The target was protein C2-DOMAIN ABA-RELATED 2 from Cryptomeria japonica.

Target sequence: MAAAAAAILKLHISKGTDLAVRDMWTSDPYVVVRLGHQKVKTRVVKNNLNPVWDEDLTLFVPHSEPLVLKLEVFDKDRMSKDDQMGNGEVDLGDLASAARMLKTSPAQSLAMKNKEGSPCIKCVDGHMVQQVFLDLQNVESGQLELHIKWVDFTH

Starting minibinder sequence: MSKEKEEFLEIYEDLEEMKKAVLRKMRGEEPLESQKFEVEEGDEAEILAIILGNMDYAARKINQ

Modelled complex:
Amino acid sequence: MAAAAAAILKLHISKGTDLAVRDMWTSDPYVVVRLGHQKVKTRVVKNNLNPVWDEDLTLFVPHSEPLVLKLEVFDKDRMSKDDQMGNGEVDLGDLASAARMLKTSPAQSLAMKNKEGSPCIKCVDGHMVQQVFLDLQNVESGQLELHIKWVDFTH
Amino acid sequence: MSKEKEEFLEIYEDLEEMKKAVLRKMRGEEPLESQKFEVEEGDEAEILAIILGNMDYAARKINQ
């Protein structure tokens, strides 16, 4: 089935806040995002623990499970196992369900939004968009801000 | 140009870069330093087919 072949995720990687120090002086953070066998990465922001990337990355929606984004923040000068600046995951299940509902039943997509009081998933210009504030795991501090737009290409 | 057509043009341009990345890997070449997109070993043909289909769709939206 090729329906997912016509769907794209547009990730806007906004910024990191209070990222964990790995070098006594500074860090050069960048973000790697994986979905299935796909990998995308941001540019490096030099010497900044509160980096602003404001960068768009593109991924395909896979047909198979899981619909889980895996994010890692790396320090450019620490590319080995011990120089992560944290990681996290975003489950795309709710975004995928909202996008499917919008495509087949626009009136019900409004109800789903209101039902949860879920302001993090909204319809913007005909696309479902999820805002995410991701507390980074396996580190002392740090948060990523991103939003995820589901672009449906199916007829 | 309409806002929708501008959106599909940006997507088309992203897909072109993703296509180049996959083709580079299929030829056994190293990724470029500027390259943002990579695909894991073994999925290249499937991902390429998806990219090409989406480029065709985006091009139609740009030109309608």

All structures and outcomes described here were computed, and remain predictions untested by experiment.

## Design 1: K36N

Per the model, K36N probably left recognition of the target intact. In a binder loop, Lys36 had formed a salt bridge with target Glu55. Asparagine lost it, but kept the backbone hydrogen bond to target Lys41 and the contact with Leu57, suggesting that the charge pair was dispensable. The starting design remained the incumbent, the best so far and the basis for the next mutation.

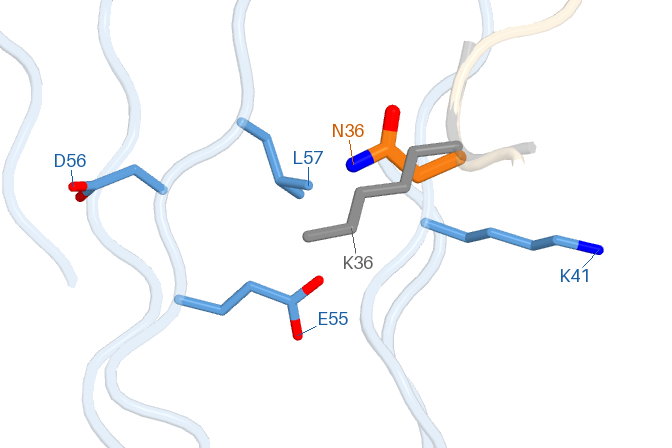
K36N, with the old side chain gray, the new one orange, and target Lys41, Glu55, Asp56 and Leu57 blue. Each close-up shows one of several predicted models, with close polar atoms joined by dashes; a bond that most other predictions lack is treated as absent in the text.

## Design 2: M18F

Think of M18F as a predicted downgrade to binding. Met18, in the binder's first helix, lay against target Thr58 and Phe60, and so did its replacement. The contacts alone did not explain the loss, though a flexible methionine may have fitted better than a rigid ring. Met18 stayed.

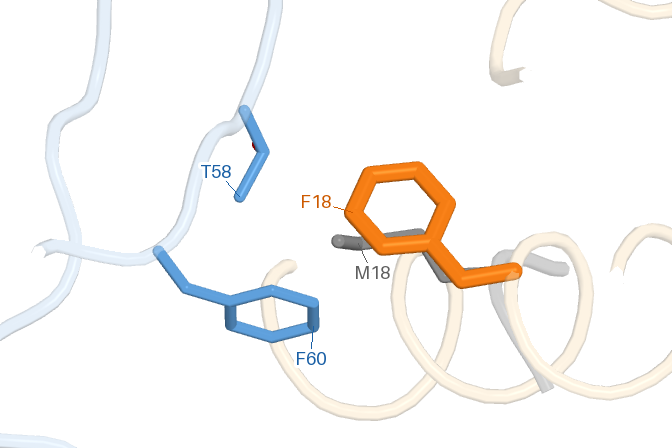
M18F beside target Thr58 and Phe60.

## Design 3: F37I

For binding to the target, F37I was predicted to be severely detrimental. Phe37, on the binder's strand, had rested against target Gln38 and Val40. With isoleucine, the model could not place the binder reliably, so there were no new contacts to interpret. A smaller, β-branched side chain may have been a poor substitute for the broad aromatic face. The incumbent stood.

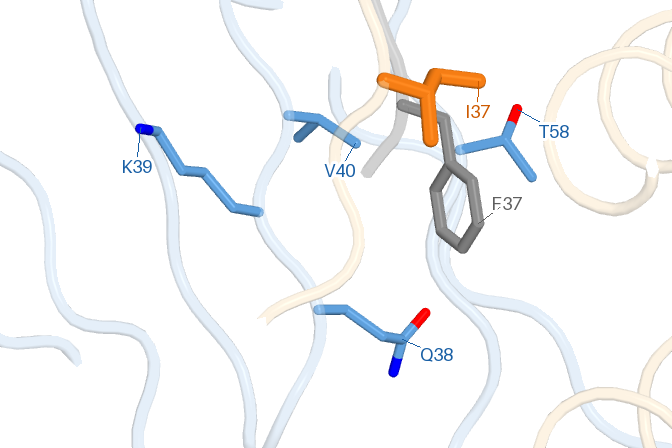
F37I with target Gln38, Lys39, Val40 and Thr58.

## Design 4: E38D

With E38D, predicted affinity for the target improved. On the binder's strand, Glu38 had met target Lys39 through a backbone hydrogen bond, side-chain packing and a salt bridge. The shorter aspartate kept only the backbone bond, so the contacts offered no explanation for the gain, although they implied that the salt bridge was unnecessary. This design became the incumbent.

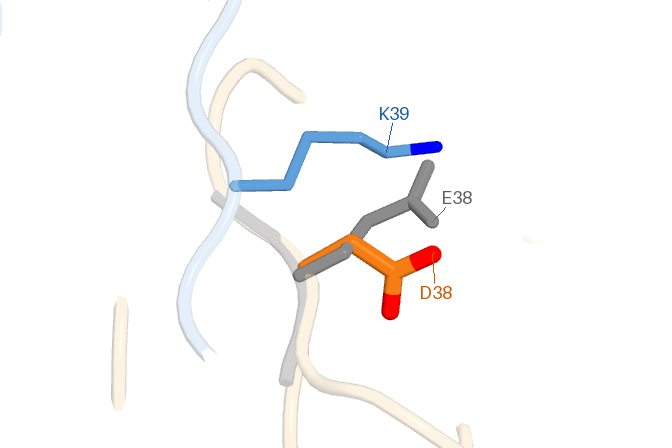
E38D next to target Lys39.

## Design 5: E7L

Per the model, E7L probably enhanced recognition of the target. Glu7, in the binder's first helix, had hydrogen-bonded to target His127 and paired with Lys149. Leucine gave up those polar links and settled against target His127 and Val151.

Nearby, binder Glu4 gained a hydrogen bond to target His127, binder Phe8 reached target Val151, and binder Ile11 met target Ile8. A nonpolar side chain plausibly suited this partly hydrophobic surface better than a carboxylate, which is costly to withdraw from water. The incumbent now carried E7L+E38D.

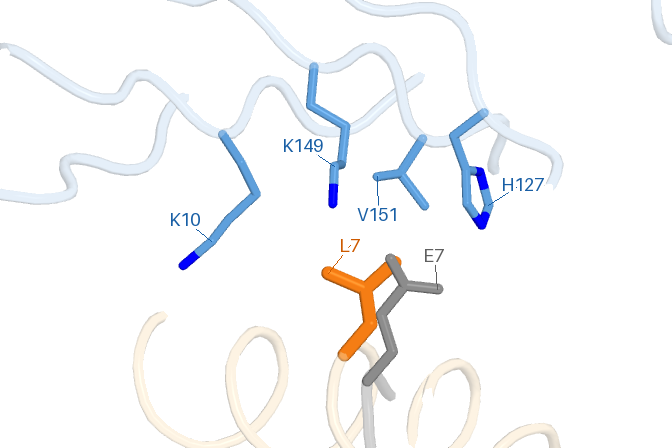
E7L among target Lys10, His127, Lys149 and Val151.

## Design 6: D38S

Think of D38S as a neutral mutation for modelled binding. Serine preserved the binder strand's backbone hydrogen bond to target Lys39, just as aspartate had. Because main-chain atoms made that bond, the side chain apparently needed no negative charge. The incumbent kept Asp38.

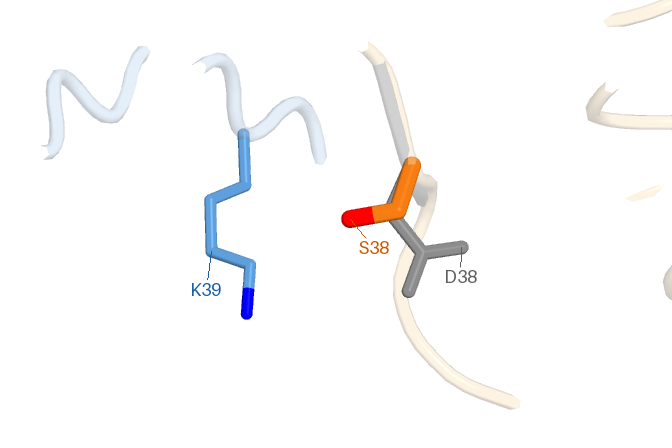
D38S beside target Lys39.

## Design 7: D14P

For predicted binding, D14P was highly detrimental. Asp14, in the binder's first helix, had formed a salt bridge with target Lys10 and a hydrogen bond with Thr58; proline merely rested against Thr58. Further along the helix, binder Lys3 lost its salt bridge to target Asp125, and binder Glu4 and Leu7 parted from target His127.

Proline lacks the amide hydrogen that a helix relies on, so distortion may have compounded the loss of polar contacts. New contacts from binder Glu10 to target Lys10 and binder Ile51 to target Phe60 did not compensate, and Asp14 stayed.

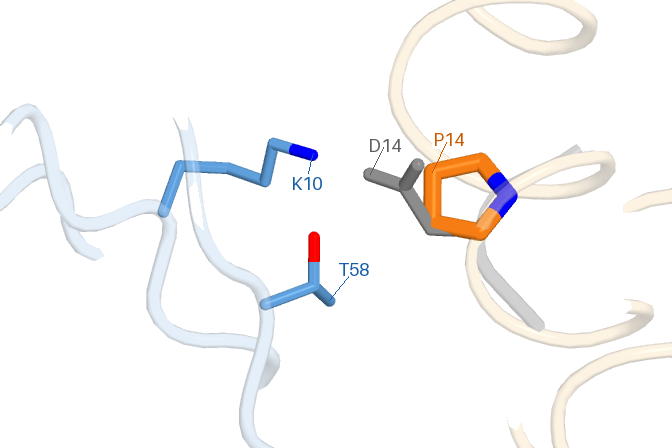
D14P with target Lys10 and Thr58.

## Design 8: D38Q

With D38Q, computed affinity was maintained. Glutamine kept the strand's backbone bond to target Lys39 and added a hydrogen bond and packing there. Binder Glu40 shifted its packing from target His37 to Lys39, binder Asp43 lost hold of His37, and binder Ile51 met target Phe60.

These changes may have cancelled out. Since glutamine is about as long as glutamate, shortness alone was unlikely to explain aspartate's earlier advantage. The incumbent was unchanged.

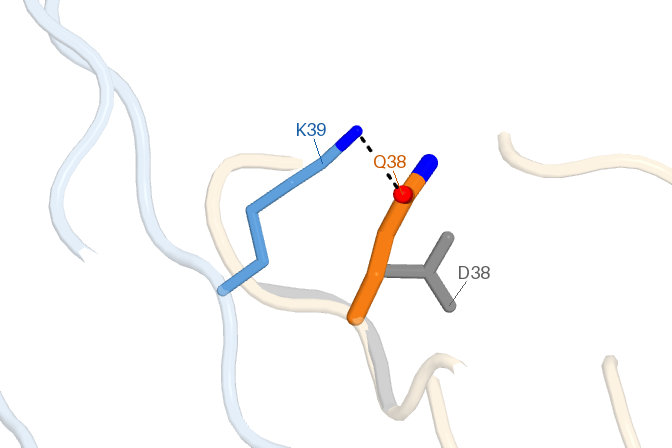
D38Q alongside target Lys39.

## Design 9: I50V

Per the model, I50V probably preserved recognition of the target. Ile50, in the binder's second helix, touched target Ala5 and Phe60. Valine, one carbon smaller, kept both and also met Ala4, so the site seemed to tolerate trimming. The incumbent retained Ile50.

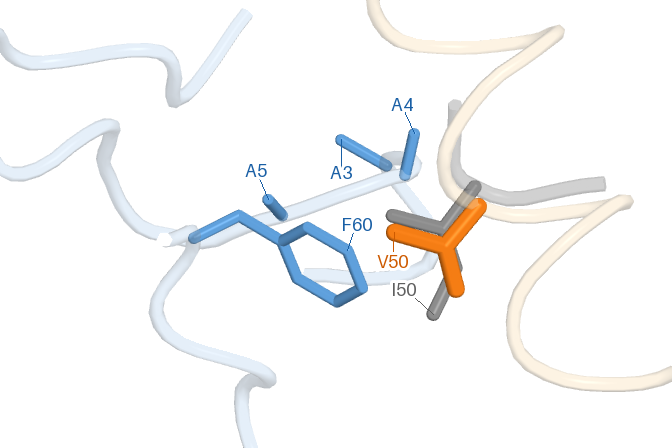
I50V near target Ala3, Ala4, Ala5 and Phe60.

## Design 10: G53M

Think of G53M as neutral for predicted binding. Gly53, in the binder's second helix, had only grazed target Ala4, whereas methionine lay against Ala2 and Ala4. Those alanines sat near the end of the target chain, where mobility may have made extra packing worth little. The mutation was not carried forward.

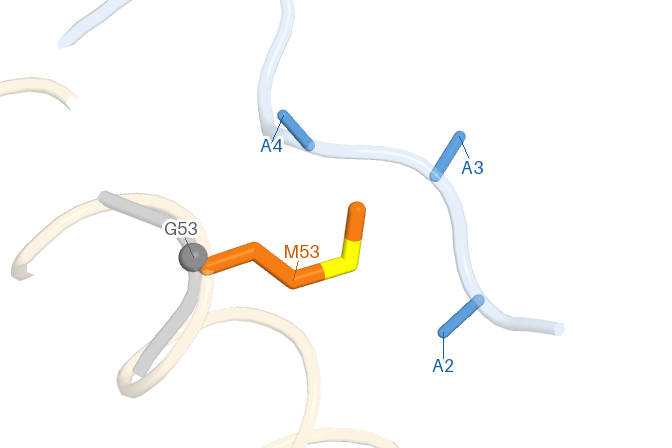
G53M with target Ala2, Ala3 and Ala4.

## Design 11: D43Y

For binding to the target, D43Y was predicted to be beneficial. Asp43, in a binder loop, had both touched and hydrogen-bonded to target His37, itself in a loop. Tyrosine kept the packing without the hydrogen bond. Its ring may have offered the histidine a better surface, or removing a charge near binder Glu40 may have helped. The incumbent became E7L+E38D+D43Y.

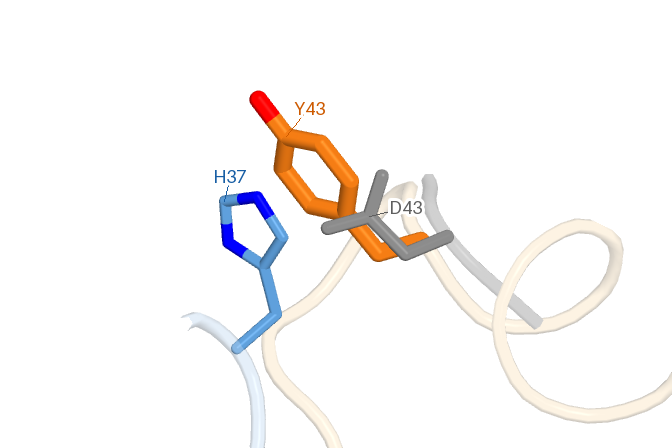
D43Y next to target His37.

## Design 12: I50A

After I50A, expected affinity held steady. Alanine in the binder's second helix lost contact with target Ala5 but still reached Phe60, while binder Tyr57 picked up target His155. Together with the valine result, this suggested that position 50 needed little bulk. Ile50 again stayed.

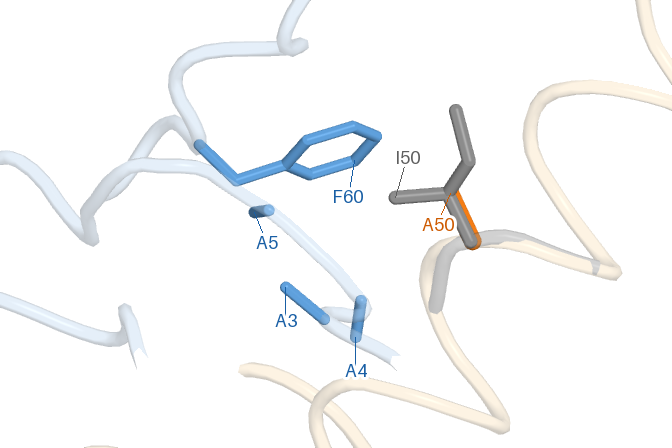
I50A beside target Ala3, Ala4, Ala5 and Phe60.

## Design 13: I47W

Per the model, I47W probably impaired recognition of the target severely. Ile47, in the binder's second helix, had leaned on target Phe60, and tryptophan reached Gln38 as well. Elsewhere, binder Leu7 gained target Lys10 and Lys149, binder Ile11 gained target Lys10, and binder Lys36 lost target Leu57.

Such distant changes hinted that the bulky ring had shifted the whole binder, so the added contacts need not have meant a better fit. The incumbent kept Ile47.

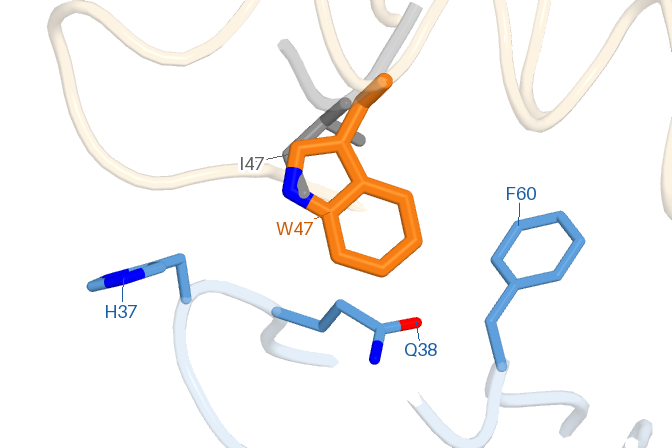
I47W among target His37, Gln38 and Phe60.

## Design 14: E40K

Think of E40K as a neutral mutation for computed binding. Glu40, in a binder loop, had held target His37 through packing and through backbone and side-chain hydrogen bonds. Lysine lost only the side-chain bond. Tolerance of a full charge reversal suggested that the backbone pairing mattered more than charge. Glu40 was retained.

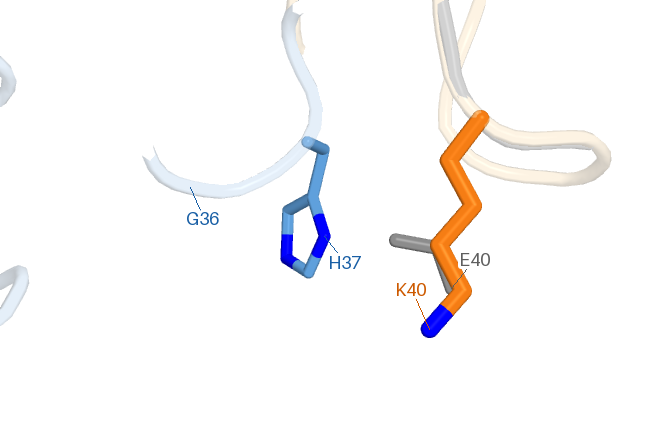
E40K with target Gly36 and His37.

## Design 15: L7I

For modelled binding, L7I was neutral. In the binder's first helix, isoleucine only brushed target His127 and Val151, where leucine had sat closely. Meanwhile, binder Ile51 and Tyr57 gained target Phe60 and His155, respectively. The earlier benefit at position 7 may therefore have owed more to replacing glutamate with something nonpolar than to leucine's exact shape. Leu7 stayed.

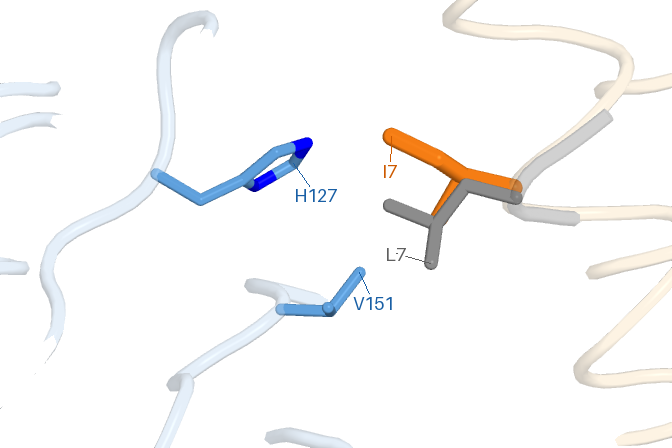
L7I near target His127 and Val151.

## Design 16: V39F

With V39F, predicted affinity stayed about the same. Val39, on the binder's strand, had scarcely reached target His37, and even phenylalanine only skimmed His37 and Gln38. Binder Tyr57 gained target His155, but position 39 itself appeared peripheral to the interface. The incumbent stood.

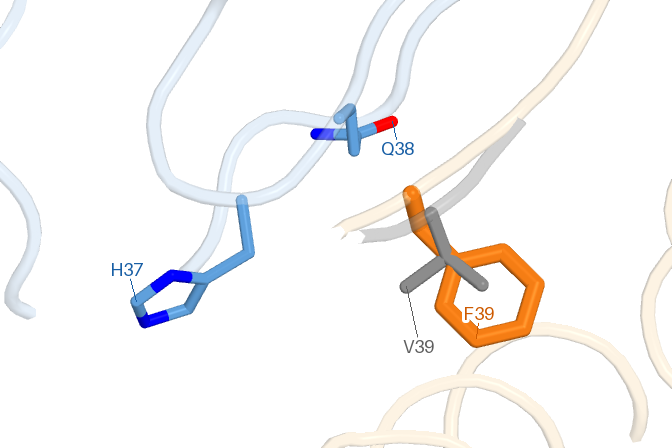
V39F beside target His37 and Gln38.

## Design 17: I51L

Per the model, I51L probably left recognition of the target unchanged. In the binder's second helix, leucine turned a glancing contact with target Phe60 into a close one, while binder Met18 lost its contact with that same ring. The exchange may simply have been even, and the mutation was not kept.

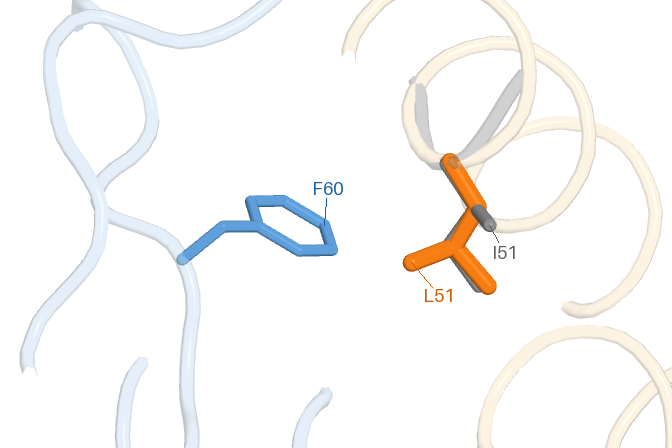
I51L next to target Phe60.

## Design 18: F37W

Think of F37W as neutral for expected binding. On the binder's strand, tryptophan covered target Gln38 and Val40 as phenylalanine had, and added a hydrogen bond to Gln38; binder Ile51 also met target Phe60. Set against the isoleucine result, this supported a preference for an aromatic side chain at position 37. The incumbent kept Phe37.

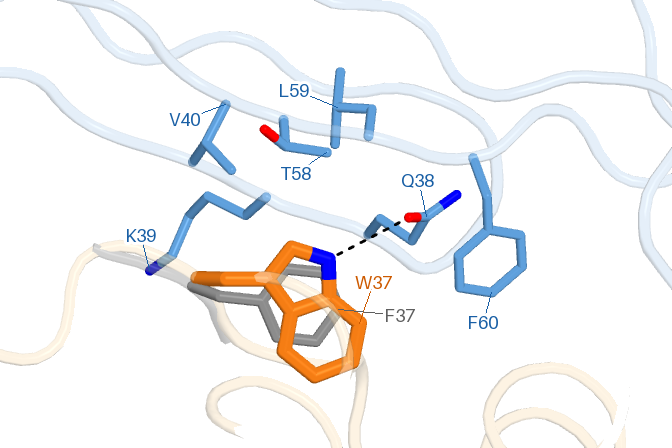
F37W with target Gln38, Lys39, Val40, Thr58, Leu59 and Phe60.

## The final design

The best design overall was E7L+E38D+D43Y, which ranked far above the starting design in predicted binding.

Final sequence: MSKEKELFLEIYEDLEEMKKAVLRKMRGEEPLESQKFDVEEGYEAEILAIILGNMDYAARKINQ

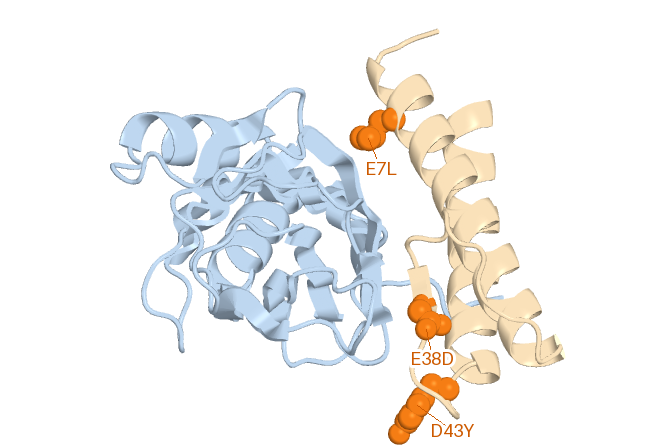
The whole final complex, with the target pale blue, the binder pale orange and the side chains of E7L+E38D+D43Y as orange spheres.

## What the target wants from a binder

Along the binder's first helix, the predictions favored a nonpolar residue at position 7, either leucine or isoleucine, facing target His127 and Val151. They preferred methionine to phenylalanine at 18, and retained Asp14 as the polar partner of target Lys10 and Thr58. Binder Phe8, Ile11, Asn54 and Tyr57 gathered around target Phe153, although none was varied.

Along the binder's strand and flanking loops, positions 36, 38 and 40 paired their backbones with target Lys41, Lys39 and His37 and accepted varied polar side chains, though aspartate outranked glutamate at 38. The predictions favored phenylalanine or tryptophan at binder position 37, over target Gln38 and Val40, and tyrosine at 43, against target His37. Beside target Phe60, they favored isoleucine at 47 and allowed more latitude at 50 and 51.

The choices to avoid, by these predictions, were proline at binder position 14, isoleucine at 37, tryptophan at 47 and, less severely, phenylalanine at 18.